# Nanobody mutations against a methylated-DNA--[protein]-cysteine S-methyltransferase

Target sequence: MVGKTYTEYYSSPIGYYQIVCDDFAVLSVKKVWGEGDSEPNDLARKCACELSEYFGGGRREFSVPVRFDVGTPFQRAVWSTLTKIPCAQTWSYKQVANSLGVKCYRAVGSACGKNPLEIIVPCHRVVDSRGLGGYSAGLDAKVYLLRLEADAVKALLKKV

Starting nanobody (VHH): QVQLVETGGGSVQAGDSLTLSCAASERIDSLFSIGWYRQVPGKEREPVAALYLVLDVINYADSVEGRFTISRDNAKNTMYLRMSSLKPEDTAVYYCAATVITPGGRLKRYWGQGTQVTVSS

This is the structural model for those sequences.
Amino acid sequence: MVGKTYTEYYSSPIGYYQIVCDDFAVLSVKKVWGEGDSEPNDLARKCACELSEYFGGGRREFSVPVRFDVGTPFQRAVWSTLTKIPCAQTWSYKQVANSLGVKCYRAVGSACGKNPLEIIVPCHRVVDSRGLGGYSAGLDAKVYLLRLEADAVKALLKKV
Amino acid sequence: QVQLVETGGGSVQAGDSLTLSCAASERIDSLFSIGWYRQVPGKEREPVAALYLVLDVINYADSVEGRFTISRDNAKNTMYLRMSSLKPEDTAVYYCAATVITPGGRLKRYWGQGTQVTVSS
């Protein structure tokens, strides 16, 4: 049952992200075509702040609580597995499937496309063995996110 | 733990070519970066070429760009440095280096033992 939800928009270098929360968890983060009406709570504002830090190159992990209120058990297992992929790394669909103990690589890809929590659940970090694969927000966004993460980690190497 | 073993060093004449290999104990595509450094006695280690595995970005030092080519064979867990038009100033010990991102987002760098390249005039 869907209770009261709150909405915030974040303007990123690659377009607007819509954030939807309830009182306890972030439920959705999606790239959208434009800013809509917002009715944020403190959690939606915190999520927007964390996205701002991520796009600035300073945040590599998110602290906001999330919850999957949608998706099949298989889809939710895929999304949970994606969170194991570190910032600035990629896994193939086969690697995700192997981590789950399954052999259905195309079903893993389909589940990635249904991801309700873009960026926080890092489906952009999943690639085809022969290339980038797909991404629900488009390949330009995928390349941007991967480049952003790689550049952030490159900067850390100079400090270490 | 990542182990790196360089091979292919040796003595050559100026203008010759030489290919170095770096065999890794882990899959190349599990690394954040892998590349080559070199060191002349009395100087600090300097970067030569690096492959960043996200998006396969390759960087070369200005002094070798156009002459050196980095490549990889994922099936063999091996990275290569093809060195062409070698000059005496390319004489150095060449090291393979890899960087991984450990759990918790920290960086760890691993080095090979090095291989000597000597270029005579």

The target is the methylated-DNA--[protein]-cysteine S-methyltransferase of Candidatus Marsarchaeota group 2, or possibly one domain of it. The site combines a helical face, including Leu146, Arg147, Ala150, Val153, Lys154, Leu156 and Leu157, with a loop stretch from Pro86 to Trp91. Target Arg60, Glu61 and Gln95 also belong to it.

In the starting nanobody, CDR1 Phe32 spans the loop and the helical face. CDR2 meets the helix through Tyr52, Val54 and Leu55, while CDR3 contributes Thr99, Ile101, Gly105 and Leu107 to the interface. Numbering is sequential along each chain. All structures and binding effects here are computed, not measured.

## Step 1: Ile101Leu

Ile101Leu, in CDR3, is predicted to be deleterious, so the starting design remains the running best. The isoleucine rests against target Ala88, Gln89 and Val153, whereas the leucine variant cannot be placed reliably. The side chains are equal in size, which suggests that branching matters in this setting.

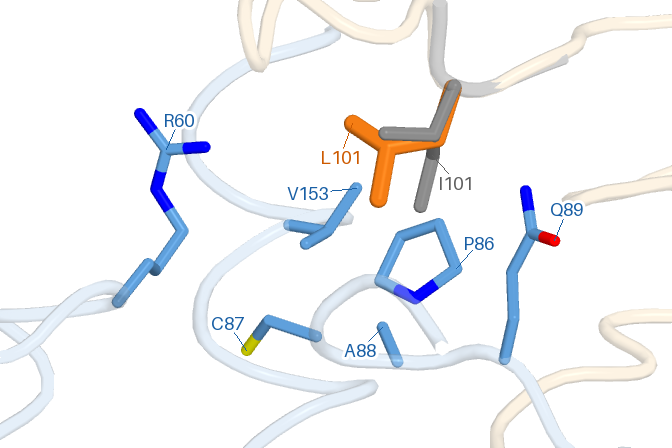
Ile101Leu overlaid on the earlier pose, with the old side chain gray, the new one orange, and target residues including Ala88, Gln89 and Val153 blue. Dashes in these pictures mark polar contacts in a single prediction; the text follows the consensus of the predictions, so the two can differ.

## Step 2: Leu55Ala

Shortening CDR2 with Leu55Ala is predicted to be deleterious and is not kept. Leucine lies against target Leu146 and Arg147, and with alanine the binding arrangement becomes uncertain. A methyl group is probably too short to cover the target leucine and the nonpolar stem of the arginine.

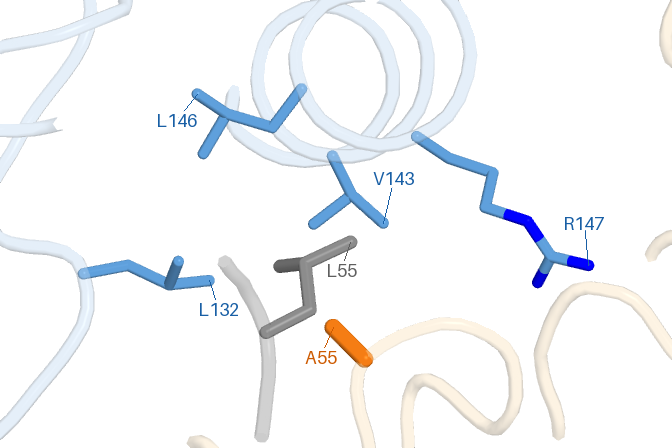
Leu55Ala beside target Leu132, Val143, Leu146 and Arg147.

## Step 3: Val100Tyr

The CDR3 mutation Val100Tyr is predicted to be beneficial and enters the running best. Neither residue touches the target consistently, but neighboring binder Ile101 gains contact with target Pro86. The tyrosine may act indirectly by adjusting the shape of CDR3.

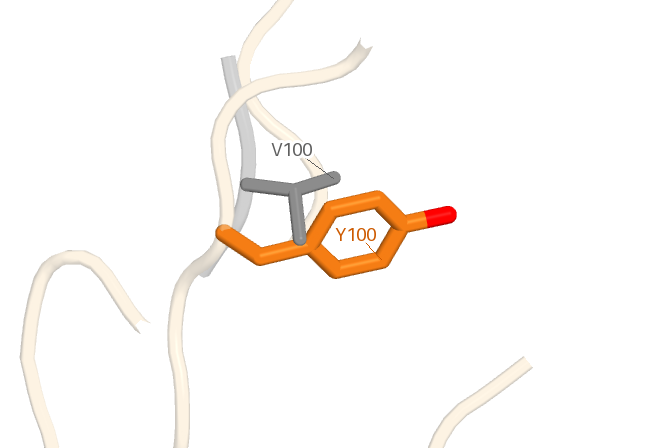
Val100Tyr, with no target residue near enough to draw.

## Step 4: Ile101Leu

With binder Tyr100 in place, Ile101Leu is predicted to be strongly deleterious and is dropped. Here the isoleucine sits against target Pro86 and Ala88, while leucine yields no dependable model of the complex. The beta-branched side chain seems to suit this version of CDR3 better.

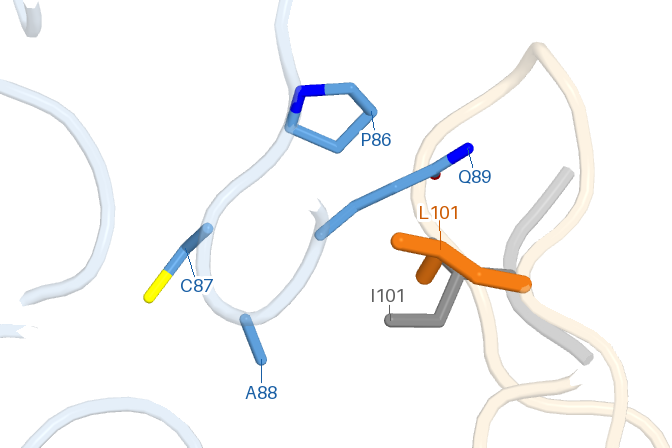
Ile101Leu superimposed on the earlier pose, beside target Pro86, Cys87, Ala88 and Gln89.

## Step 5: Ser30Asn, Val57Glu and Arg109Lys

Together, Ser30Asn, Val57Glu and Arg109Lys are predicted to be beneficial, and all three carry forward. Binder Ser30 and Val57 have no persistent partners. In their place, CDR1 Asn30 forms a backbone hydrogen bond with target Gln89 and a hydrogen bond with Gln95, and CDR2 Glu57 makes salt bridges to target Arg147 and Lys154. In CDR3, Lys109 gives up the arginine's faint contact with target Leu157. The new polar pairings plausibly explain the gain, but no single mutation can be credited.

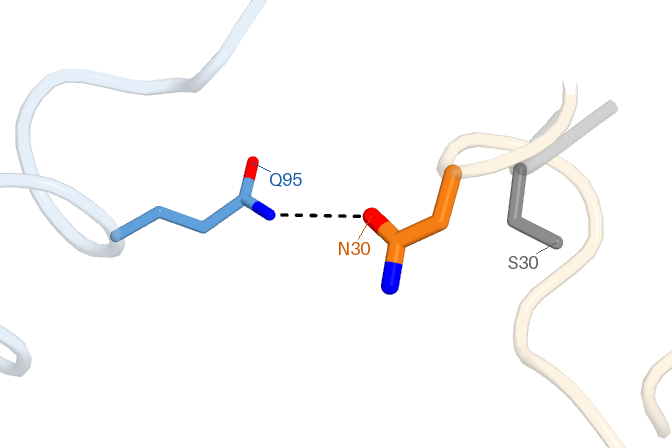
Ser30Asn beside target Gln95.

## Step 6: Phe32Leu

A strongly deleterious effect is predicted for Phe32Leu in CDR1, so phenylalanine stays. Its ring contacts target Ala88, Ala150, Val153, Lys154 and Leu157, whereas leucine leaves the nanobody's placement in doubt. Hydrophobicity alone appears insufficient, perhaps because spanning loop and helix takes a broad, flat side chain.

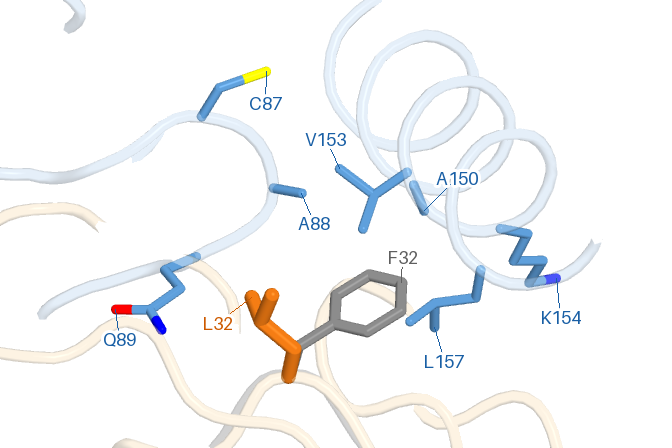
Phe32Leu overlaid on the earlier pose, among target residues including Ala88, Ala150, Val153, Lys154 and Leu157.

## Step 7: Ile101Leu

On the running best from step 5, Ile101Leu is predicted to be beneficial and is kept. Isoleucine contacts target Pro86, Ala88, Gln89 and Val153; leucine instead meets Cys87 and forms a backbone hydrogen bond with Gln89.

The interface shifts around it. Binder Arg27 gains contact with target Gln95, and binder Phe32 with target Gln89. Binder Asn30 trades its bond to target Gln89 for one to the Thr90 backbone. Binder Gly105 loses its backbone hydrogen bond to target Arg60, and binder Leu107 leaves target Val153.

Only the three mutations of step 5 separate this comparison from step 4, so they apparently allow an arrangement that suits leucine.

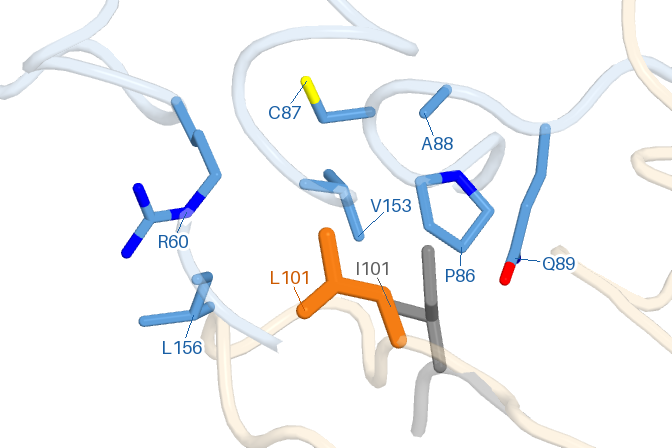
Ile101Leu among target residues including Arg60, Cys87, Gln89 and Val153.

## Step 8: Phe32Ser

Phe32Ser is predicted to be strongly deleterious and is discarded. The ring reaches from target Ala88 and Gln89 across to the helix, and no convincing complex emerges with serine. A small polar group would leave this largely nonpolar patch uncovered, consistent with the need for bulk suggested by Phe32Leu.

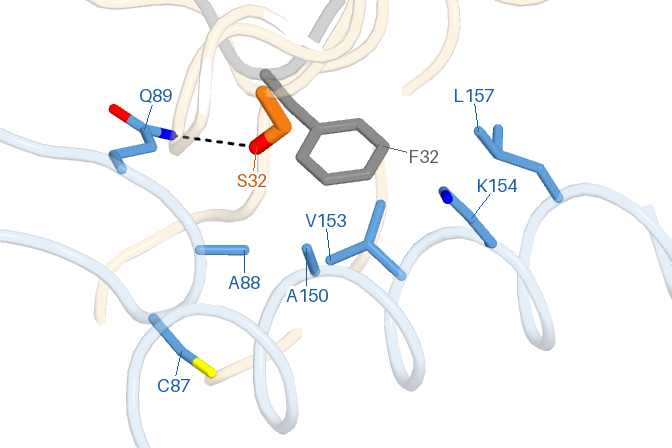
Phe32Ser among target residues including Ala88, Gln89, Ala150, Val153 and Lys154.

## Step 9: Arg27Tyr

The prediction for Arg27Tyr in CDR1 is neutral, and the running best keeps arginine. Arginine lies against target Gln95, which tyrosine only grazes, and binder Asn30 loses its hydrogen bond to the target Thr90 backbone. These losses appear tolerable with another large side chain at position 27.

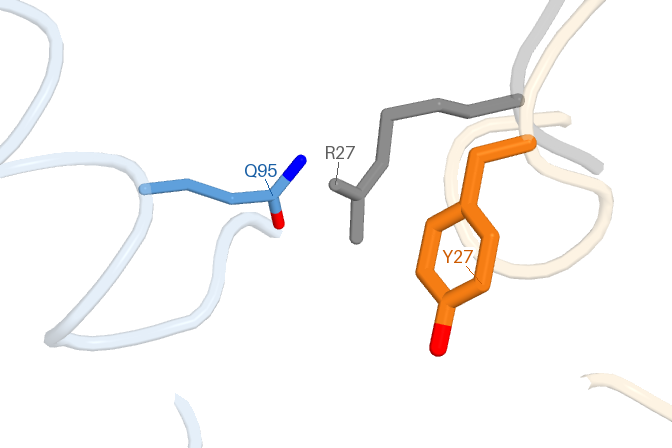
Arg27Tyr beside target Gln95.

## Step 10: Glu57Asp

Glu57Asp is predicted to be neutral, so glutamate remains. In this comparison glutamate pairs with target Lys154, while aspartate pairs with both Arg147 and Lys154. The added salt bridge brings no clear advantage, suggesting that negative charge matters more than exact length.

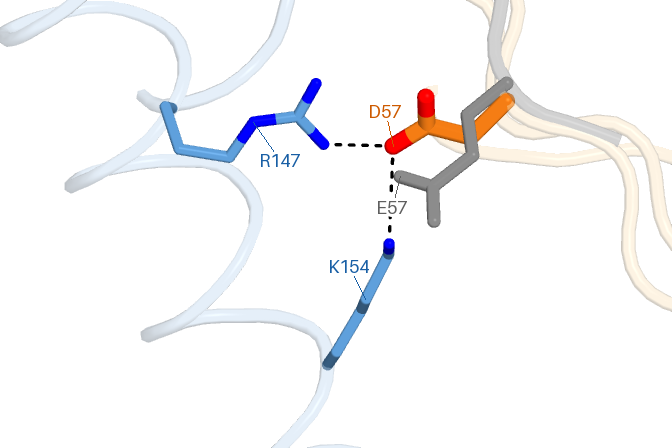
Glu57Asp facing target Arg147 and Lys154.

## Step 11: Gly104Arg

In CDR3, Gly104Arg has a neutral predicted effect and is not carried forward. Both residues merely brush target Glu61, although binder Asn30 regains its backbone hydrogen bond to target Gln89. Placing a positive charge near the glutamate is not enough to produce a salt bridge.

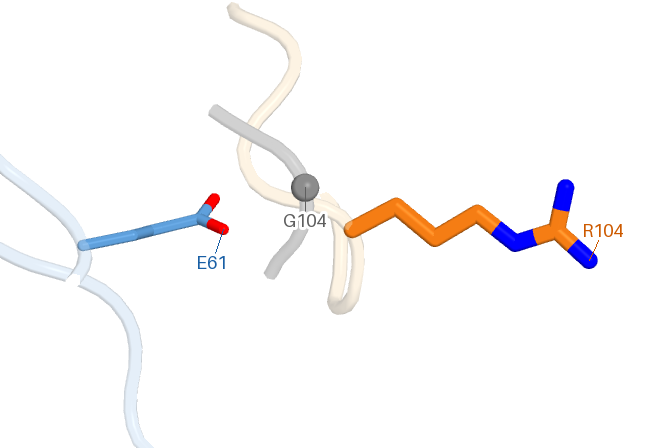
Gly104Arg near target Glu61.

## Step 12: Val54Ser

Val54Ser, in CDR2, is predicted to be beneficial and joins the running best. Valine presses against target Ala88 and Leu146, while serine only skims Ala88, Thr90, Leu146 and Ala150. The contacts do not explain the gain, though a smaller side chain may relieve crowding between loop and helix.

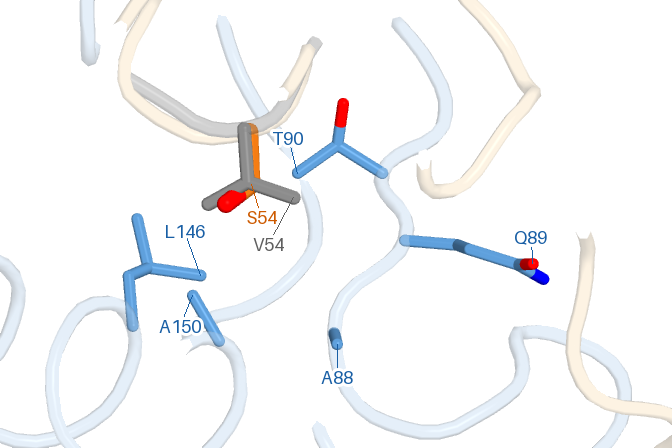
Val54Ser among target Ala88, Gln89, Thr90, Leu146 and Ala150.

## Step 13: Glu57Trp

For Glu57Trp the prediction is strongly deleterious, and the running best stands. Glutamate here forms salt bridges with target Arg147 and Lys154, whereas the tryptophan variant has no well-defined position on the target. Since aspartate is tolerated, lost charge is a likely cause, though added bulk may contribute.

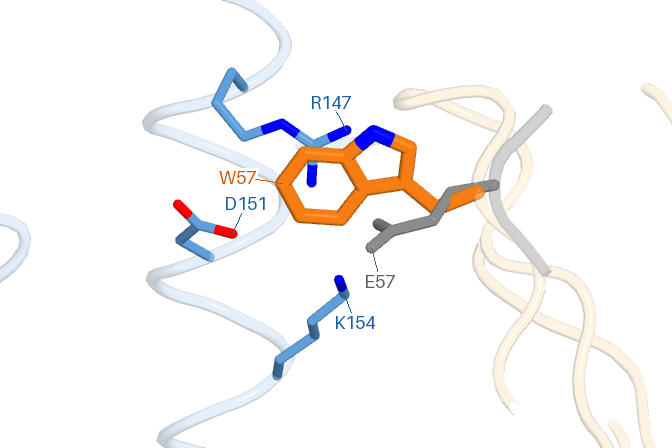
Glu57Trp superimposed on the earlier pose, facing target Arg147, Asp151 and Lys154.

## Step 14: Asn30Phe

Asn30Phe is predicted to be strongly deleterious, so asparagine stays. Asparagine hydrogen bonds to target Gln95 and the Thr90 backbone. Phenylalanine instead leans on target Trp91 and Gln95 and makes a backbone hydrogen bond with Gln89. Aromatic packing seems a poor substitute for an amide that can satisfy these polar groups.

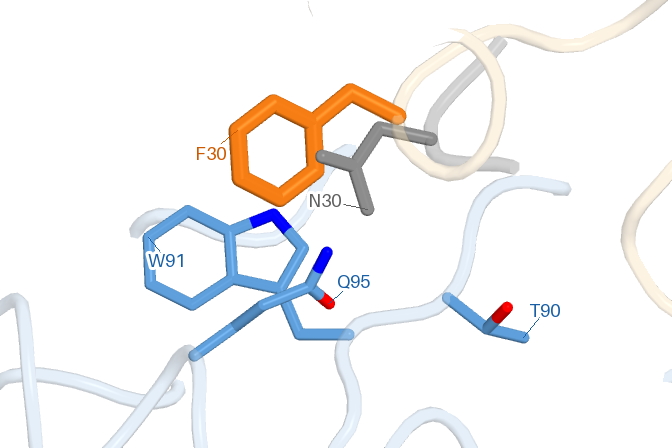
Asn30Phe beside target Thr90, Trp91 and Gln95.

## Step 15: Tyr52Val, Leu101Ile and Lys109Leu

The combination of Tyr52Val, Leu101Ile and Lys109Leu is predicted to be strongly deleterious, and none is kept. Beforehand, binder Tyr52 rests on target Lys154, binder Leu101 engages target Cys87 and Gln89, and binder Lys109 grazes target Leu157. The variant cannot be positioned with confidence. Losing the tyrosine ring or reversing step 7 could be responsible, but the three effects cannot be separated.

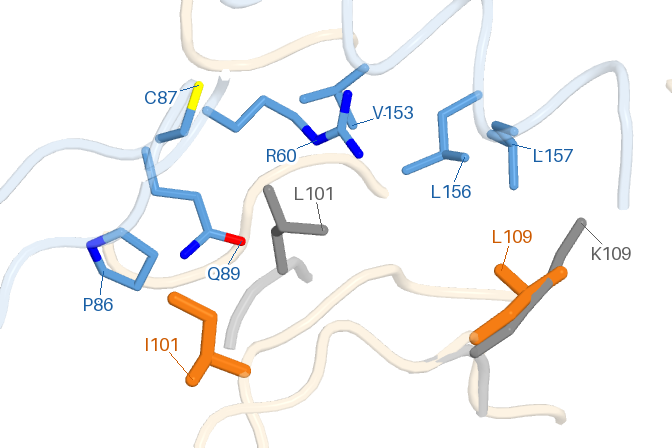
Leu101Ile and Lys109Leu overlaid on the earlier pose, with target residues including Cys87, Gln89, Val153 and Leu157.

## Step 16: Thr99Ile

A beneficial effect is predicted for Thr99Ile in CDR3, which becomes part of the running best. Threonine makes only glancing contact with target Gln89 and Leu157, while isoleucine settles against Leu157. It retains beta branching and adds nonpolar surface, probably a better match for the leucine.

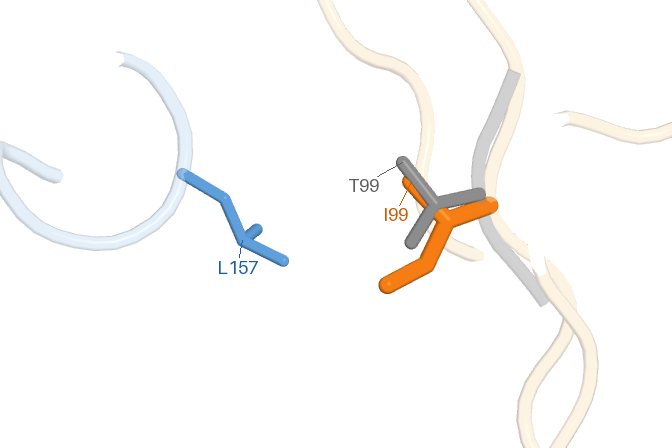
Thr99Ile beside target Leu157.

## Step 17: Arg27Ser

Arg27Ser is predicted to be strongly deleterious and is not adopted. Arginine both lies against target Gln95 and hydrogen bonds to it; with serine, the modelled complex is unreliable. Tyrosine's neutral result, albeit in an earlier background, suggests that size or reach matters more here than charge.

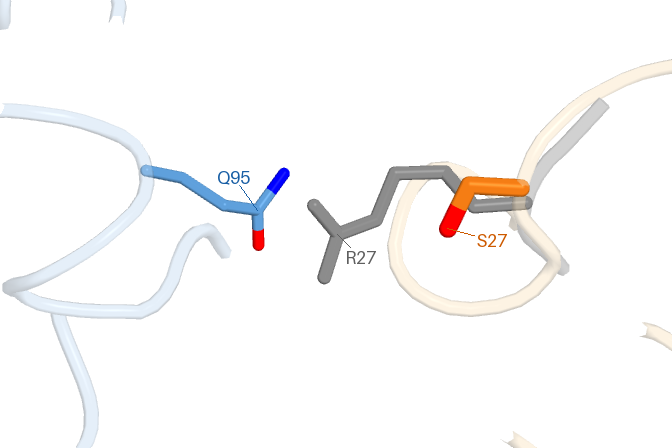
Arg27Ser superimposed on the earlier pose, beside target Gln95.

## The final design

The best design overall comes from step 16 and carries Ser30Asn, Val54Ser, Val57Glu, Thr99Ile, Val100Tyr, Ile101Leu and Arg109Lys. It is predicted to be far better than the start, and its interface is modelled with confidence.

Final sequence: QVQLVETGGGSVQAGDSLTLSCAASERIDNLFSIGWYRQVPGKEREPVAALYLSLDEINYADSVEGRFTISRDNAKNTMYLRMSSLKPEDTAVYYCAAIYLTPGGRLKKYWGQGTQVTVSS

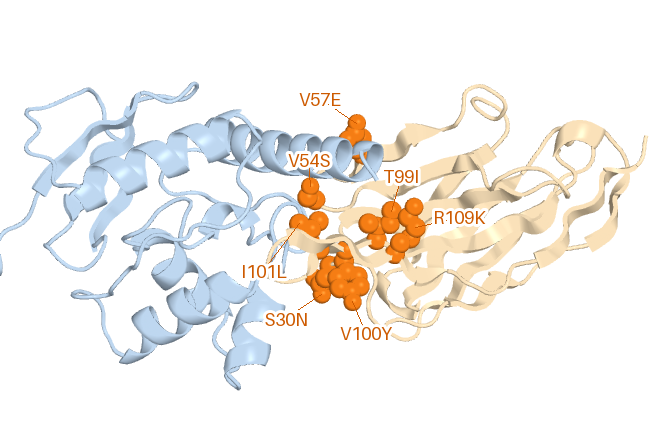
The final complex, with the target pale blue, the binder pale orange, and side chains that differ from the start as orange spheres.

## What this target wants from a binder

The predictions favor phenylalanine at binder position 32, bridging target Ala88 and Gln89 to the helical face. Along that helix they favor substantial nonpolar side chains: binder Leu55 against target Leu146 and Arg147, and binder Ile99 against target Leu157. Binder Tyr52 and Leu107 also contact the helix, but neither is tested alone.

The polar contacts appear to call for an acid at binder position 57, facing target Arg147 and Lys154, and a hydrogen-bonding residue at 30, facing target Thr90 and Gln95. A large side chain is favored at 27, also near Gln95. Binder Ser54 and Tyr100 are preferred despite little or no direct contact. Leucine at 101 is favored only once the mutations of step 5 are present, so that preference may not transfer to another background.

The predictions argue against shrinking binder Phe32, Leu55 or Arg27, and against replacing Asn30 or Glu57 with a bulky aromatic residue.